Designing a small binder for a DUF2750 domain protein

The target is a DUF2750 domain-containing protein from Alcaligenaceae, and the sequence used here may be one domain of it: MVTGQYISFIESVAQSKRVFTLMGEGESALSTSLHFLDEEGNEAPVLCVWSLEALASYHKKEGWKNFKLKVIPLEEFIENWCLGMFFDGVIVGVNFDQHMFGKEVTSLELAEDLIQQLEQNLINIEFKNFKDLEELKEYISSLNNN

Its binding site is mostly loops, with a short stretch of strand and a few helical residues. The binder is a 64-residue helical miniprotein that starts as: DSFFDEDYLGQAENIEELIEKFIRVLKKIFRSYEQGLITKKEMIEALEYAIEYFLDAFEKLLKQ

Predicted starting complex, target first:
């Protein structure tokens, strides 16, 4: 179930503090969006991420057979990847299945959901570019309102 | 188990919207295959599910 896959990703990643994706030679694991369009009306690009190594590794096949597993620390994922994807107009594909379908979410919404889960679980995390979660939350809020 | 956002095609409020959503699903399936992200078998499976879900949603709208 797509909703269950998303909830599972949020809960698992907040606990493990790791996000899995695939990387080729200078290439990210990009797919195309079902739900989102870019400024020109074309399907937006989707970065594929998984909550578990095994889920990501299943996709090392066909065009991605030579891609390698990339493990992203949660703080880096939130403050570097999610913010960068927002500015680049890249959607996040969460725990896509064998048919490349699953929950699509904006990078800022995903960051907010992860932060909320960290707060609910009383998990401390240190960021490189932000003093604390409150400063990061204020920054994200400013991006959503403008 | 569902490979769609819970009821993506079923969320359509009219037939025009349903057809638009269905076309988007087909485009994603074909582009995934074209990019080499899914196998031919996986593409055929996804097409079968998409058609089944489309027909179910279409029937519901006609009964409204």

On the target, the site takes in the N-terminus, L30 to L37, E43, Y58 to W64 and F96 to G102. Nothing here was measured in a laboratory: all structures and binding effects are computational predictions. Each design makes its swaps in the current lead, which at first is the starting binder.

1. Would a design with D to Y at position 1 and K to R at position 27 improve on the current lead? No, it is predicted to be a lateral change. Position 1, at the binder's tip, has no lasting hold on the target as either residue. In the second helix, arginine keeps the positive charge and only grazes the target's E43, as lysine does. Neither swap is kept.

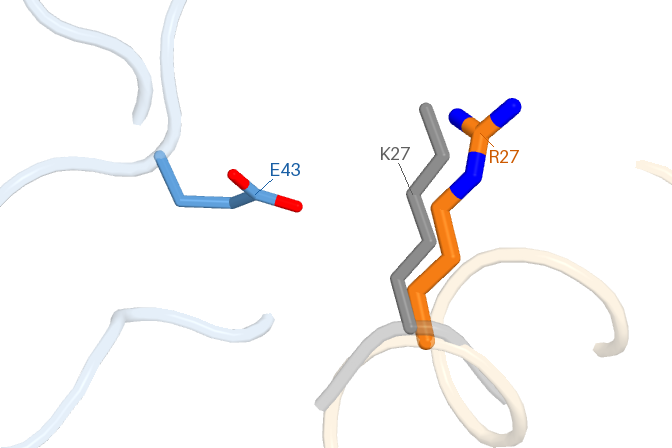
K to R at position 27 beside the target's E43, with the old side chain gray, the new one orange and target residues blue. Dashes in these pictures mark polar contacts in a single prediction; the text follows the consensus of the predictions, so the two can differ.

2. Are F to E at position 3 and Y to F at position 8 likely to hurt the interaction? No, predicted binding stays about the same. In the first helix, the binder's F3 rests on the target's F101, whereas E3 lies against the target's V2. Phenylalanine at position 8 covers the target's L34 and H35 as tyrosine does, and the binder's R24 also settles against L34. The ring at position 3 appears dispensable, but the current lead stays.

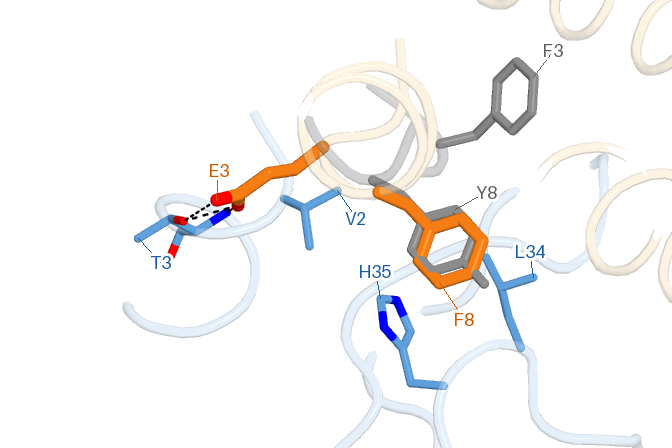
F to E at position 3 and Y to F at position 8 with the target's V2, T3, L34 and H35, the old binder overlaid on the new pose.

3. How does a design with D to Y at position 1 and E to Y at position 42 stack up against the current lead? Behind it in predicted binding. The binder's E42, in the third helix, hydrogen-bonds to the target's Y58 and forms a salt bridge with its K61. Tyrosine gives up both and leans on the target's Q98 and H99, while the binder's E45 loses its packing against H99. Y1 only skims the target and was tolerated earlier, so position 42 is the likelier cause. Both swaps are dropped.

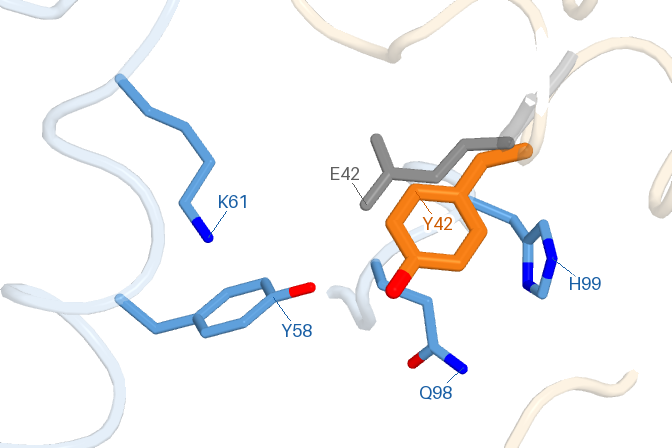
E to Y at position 42 with the target's Y58, K61, Q98 and H99.

4. How would you describe the impact of Y to L at position 8 and K to P at position 28? Strongly negative, by prediction. No reliable bound arrangement emerges, so only the old contacts offer clues. The binder's K28 hydrogen-bonds to the target's S31 and the backbone of T32 and M100, and lies along L34 and F101. Proline cannot supply those bonds and tends to disrupt a helix. Leucine also removes the ring that covers the target's L34 and H35. The pair is discarded.

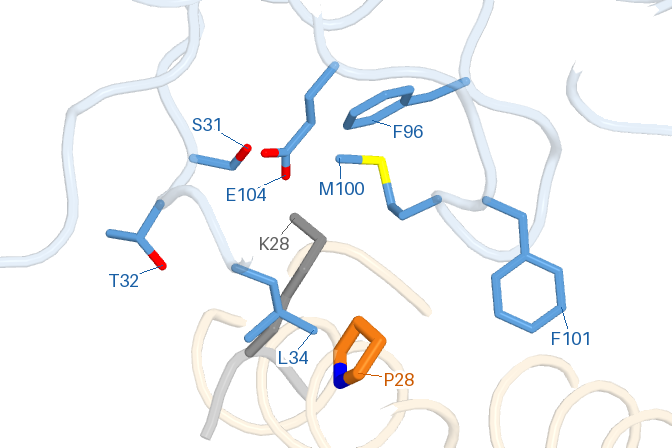
K to P at position 28 with the target's S31, T32, L34, M100 and F101.

5. Do E to Q at position 42 and E to R at position 45 improve binding, or are they a liability? They are a predicted liability. The binder's Q42 still hydrogen-bonds to the target's Y58 and adds bonds to Q98 and H99, but without a charge it cannot form the salt bridge to K61. R45 scarcely reaches the target's H99, which E45 both bonds to and rests on. The new bonds apparently fail to repay these losses, and the current lead stands.

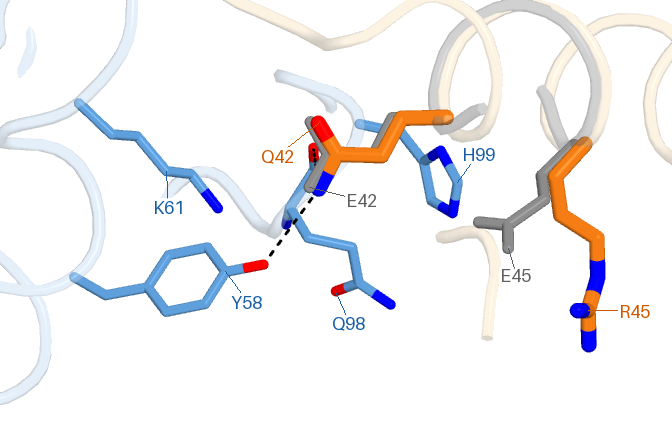
E to Q at position 42 and E to R at position 45 with the target's Y58, K61, Q98 and H99.

6. Would D to S at position 1 and K to E at position 28 give us a better binder? No, a large setback is predicted, with no dependable model of the complex. The binder's D1 has no stable contact to lose, which points to position 28. Lysine donates hydrogen bonds to the target's S31 and backbone oxygens, whereas glutamate would bring a negative charge to those same oxygens. Neither swap goes forward.

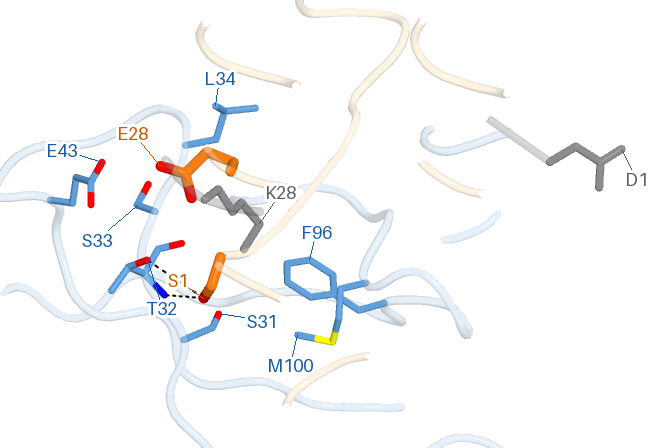
K to E at position 28 and D to S at position 1 with target residues including S31, T32, L34 and M100.

7. Are F to M at position 4 and D to N at position 5 likely to weaken the interaction? No, they are predicted to help. Methionine, flexible and hydrophobic, takes over the binder's contact with the target's F101. N5 sheds a negative charge and a faint touch on the target's V2. The contacts do not explain the gain, especially as the binder's D1 now sits near the like-charged D97 of the target. This design becomes the current lead.

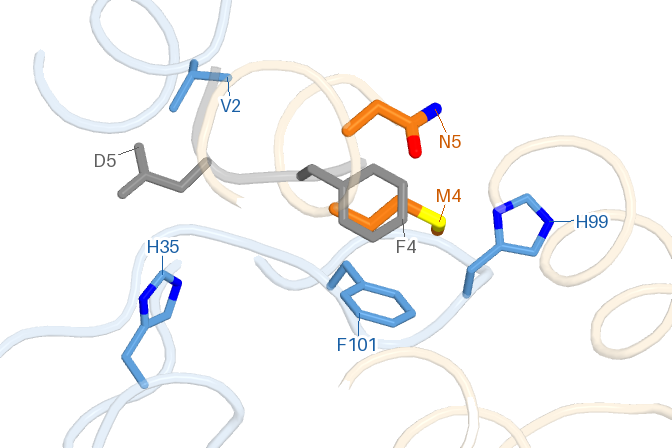
F to M at position 4 and D to N at position 5 with the target's V2, H35, H99 and F101.

8. Where does a design with V to Y at position 25 and E to P at position 42 stand against the current lead? Far behind in predicted binding. In the binder's second helix, Y25 keeps valine's contact with the target's F101 and extends to L34. P42, however, loses the links to the target's Y58 and K61, hardly meets Q98 or H99, and may distort the third helix. That seems the likelier cost, though the bulky tyrosine could contribute. Both swaps are set aside.

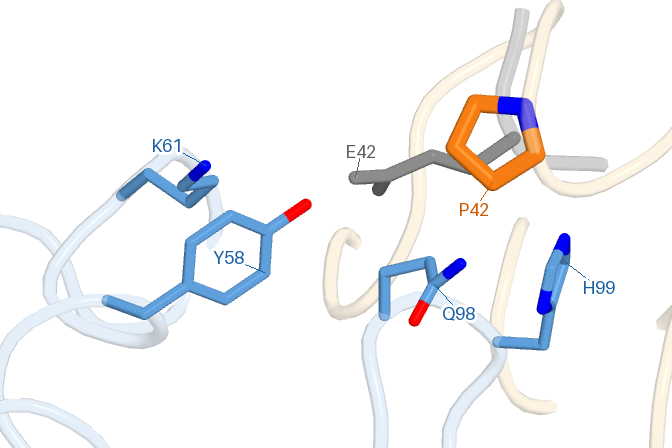
E to P at position 42 with the target's Y58, K61, Q98 and H99.

9. What is the impact of K to L at position 28 and E to S at position 42? Very negative, according to the prediction, which finds no convincing way for the pair of proteins to meet. Leucine suits a helix but lacks the amino group that bonds to the target's S31, T32 and M100. Serine is uncharged and probably too short to reach the target's Y58 and K61. Either loss could be responsible, and the current lead is unchanged.

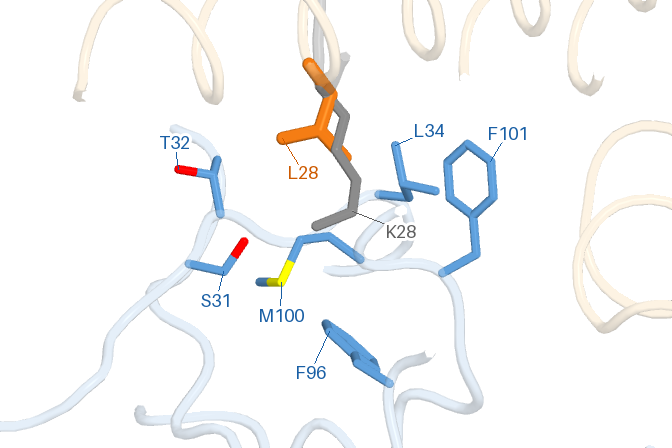
K to L at position 28 with the target's S31, T32, L34, M100 and F101.

10. Are D to R at position 1 and E to Y at position 45 an asset or a liability? A serious liability, as modelled. In the current lead, the binder's D1 and E45 both hydrogen-bond to the target's H99. R1 removes the like-charge pairing with the target's D97 but makes no lasting contact, and Y45 rests on H99 without bonding to it. Losing those bonds may explain the drop, even though the backbone of the binder's E42 gains one to H99. Neither swap is retained.

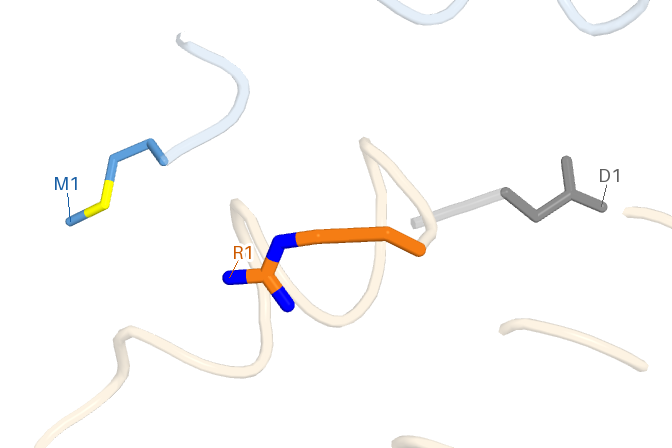
D to R at position 1 with the target's M1, the old binder overlaid on the new pose.

11. Would F to P at position 3 and M to A at position 4 improve on the current lead? Yes, an improvement is predicted. The binder's F3, by now touching the target's V2, Q5, F101 and G102, gives way to a proline with no consistent contact. The small A4 fits against the target's F101 and G102, the binder's N5 joins it on F101, and its D1 no longer crowds the target's D97. Less bulk may let the first helix sit better, and proline is usually comfortable at a helix's start. Both swaps enter the current lead.

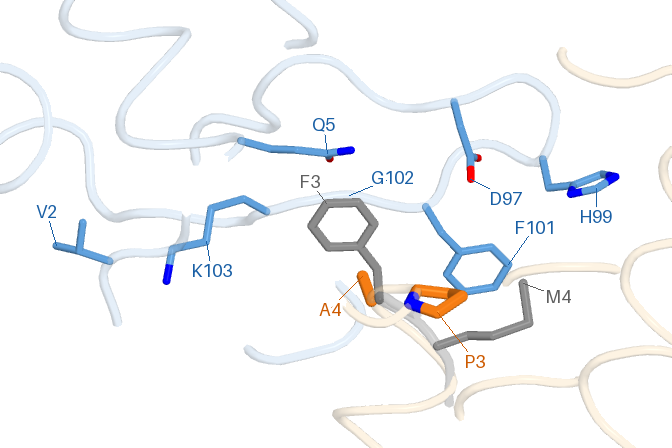
F to P at position 3 and M to A at position 4 with target residues including V2, Q5, F101 and G102.

12. Are R to S at position 24 and L to R at position 37 likely to hurt? Yes, predicted binding suffers badly. The binder's L37, in the loop between its second and third helices, nestles against the target's S31, W64 and M100. Arginine keeps W64 and M100 but loses S31, and it brings a charge to a largely hydrophobic spot, which is plausibly the main cost. Serine at position 24 gives up only glancing contacts with the target's H35 and L37. The design is dropped.

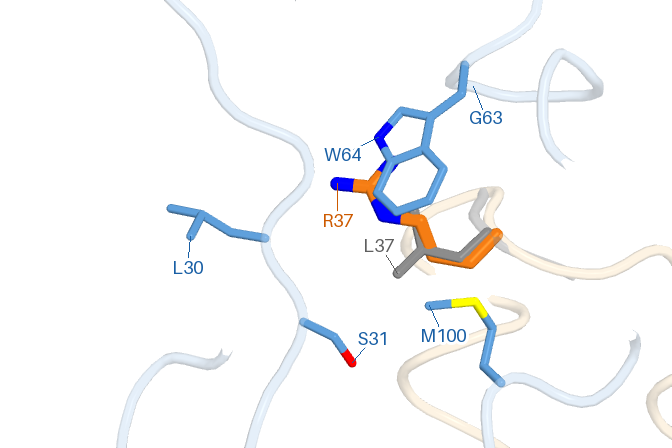
L to R at position 37 with the target's L30, S31, G63, W64 and M100.

13. How does a design with S to N at position 32 and E to A at position 45 compare with the current lead? It falls behind in predicted binding. The binder's S32 only brushes the target's M100, while N32 gains a hydrogen bond to the backbone of H99. But A45 loses glutamate's bond to that histidine and most of its contact, and the binder's E42 stops resting on it too. A looser grip on H99 may outweigh the new bond. The current lead holds.

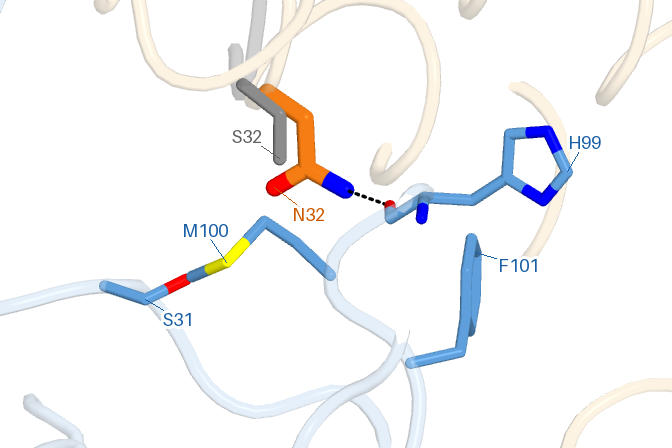
S to N at position 32 with the target's S31, H99, M100 and F101.

14. How would you describe the impact of N to M at position 5 and R to Y at position 31? Positive, by prediction. Methionine offers the target's F101 a hydrophobic partner in place of a polar amide. In the binder's second helix, Y31 trades arginine's salt bridge with the target's E43 for a ring laid against T32. Better nonpolar packing is a reasonable explanation, though neither swap can be credited alone. Both are carried into the current lead.

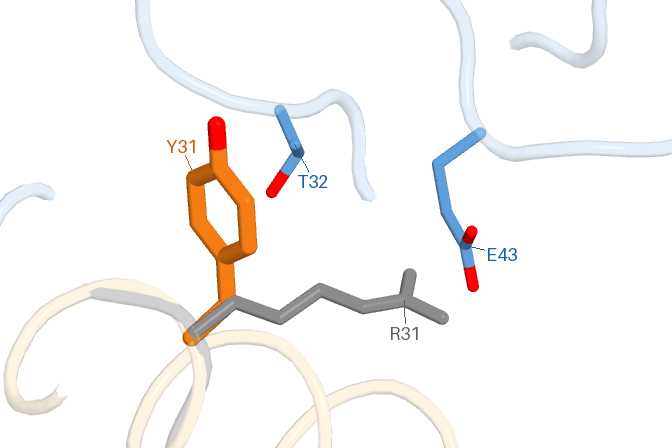
R to Y at position 31 with the target's T32 and E43.

15. Do M to G at position 5 and E to Q at position 42 help binding or hinder it? They are predicted to hinder it greatly. Glycine leaves little to meet the target's F101 and can loosen a helix, and the binder's neighboring A4 loses its hold on F101 and G102. Q42 again keeps the bond to the target's Y58 but not the salt bridge to K61, and the binder's Y49 comes off the target's H99. Both parts of the interface seem to suffer, so neither swap stays.

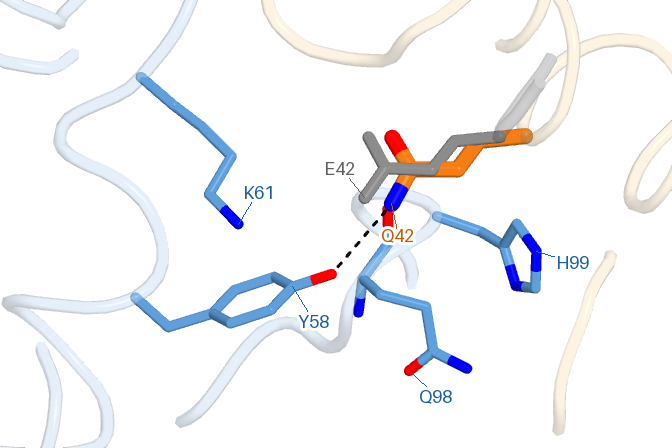
E to Q at position 42 with the target's Y58, K61, Q98 and H99.

16. Would A to N at position 4 and Y to M at position 8 make a better lead? No, they bring a large predicted setback. The binder's N4 keeps alanine's packing and adds hydrogen bonds to the target's H35 and the backbone of G102. M8 still touches the target's L34 and H35, but lacks the ring and the bond that Y8 now makes to the L34 backbone. The lost ring or the cost of burying an amide may matter, but the contacts leave the size of the drop unexplained. The swaps are discarded.

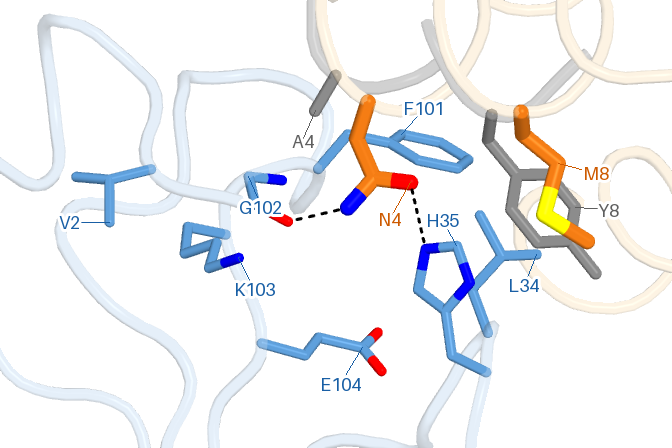
A to N at position 4 and Y to M at position 8 with target residues including L34, H35, F101 and G102.

17. Are D to E at position 7 and K to Y at position 27 likely to harm the interaction? No, it is predicted to stay much the same. Either acid at binder position 7 lies against the target's V2. The binder's K27 now forms a salt bridge with the target's E43, and tyrosine replaces this with simple packing, suggesting that the charge pair adds little. The current lead is kept.

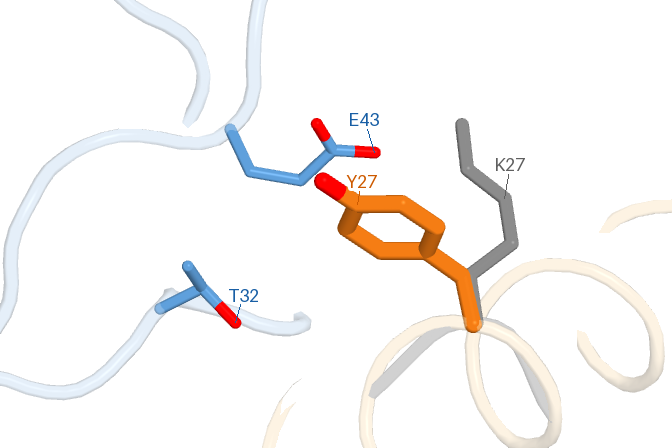
K to Y at position 27 with the target's T32 and E43.

The best overall is design 14, whose predicted binding is far better than the starting binder's and whose interface is modelled with confidence. It carries F to P at position 3, F to A at position 4 (by way of M), D to M at position 5 (by way of N) and R to Y at position 31. Its sequence is: DSPAMEDYLGQAENIEELIEKFIRVLKKIFYSYEQGLITKKEMIEALEYAIEYFLDAFEKLLKQ

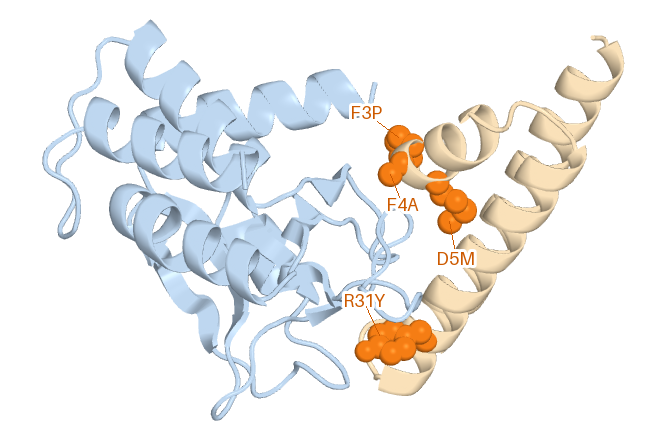
The whole final complex, with the target pale blue, the binder pale orange and the side chains that differ from the start as orange spheres.

What does this target want from a binder? Every swap came with a partner, so lessons about single positions are inferences. The predictions favor lysine at binder position 28, bonding to the target's S31 and the backbone of T32 and M100. They favor glutamate at position 42 for the target's Y58 and K61, and at position 45 for its H99. Every design that replaces one of these residues fares worse.

Around them, the predictions favor nonpolar packing. The binder's A4, M5, V25 and I29 surround the target's F101, with a compact proline at the start of the first helix. An aromatic ring at position 8 suits the target's L34 and H35, leucine at position 37 suits its W64 and M100, and tyrosine at position 31 suits its T32. Positions 7 and 27 look tolerant, and salt bridges to the target's E43 appear optional.

The predictions argue against proline within the second or third helix, glycine at position 5, a charge at position 37, and giving up the established bonds at positions 28, 42 and 45 in return for new ones nearby.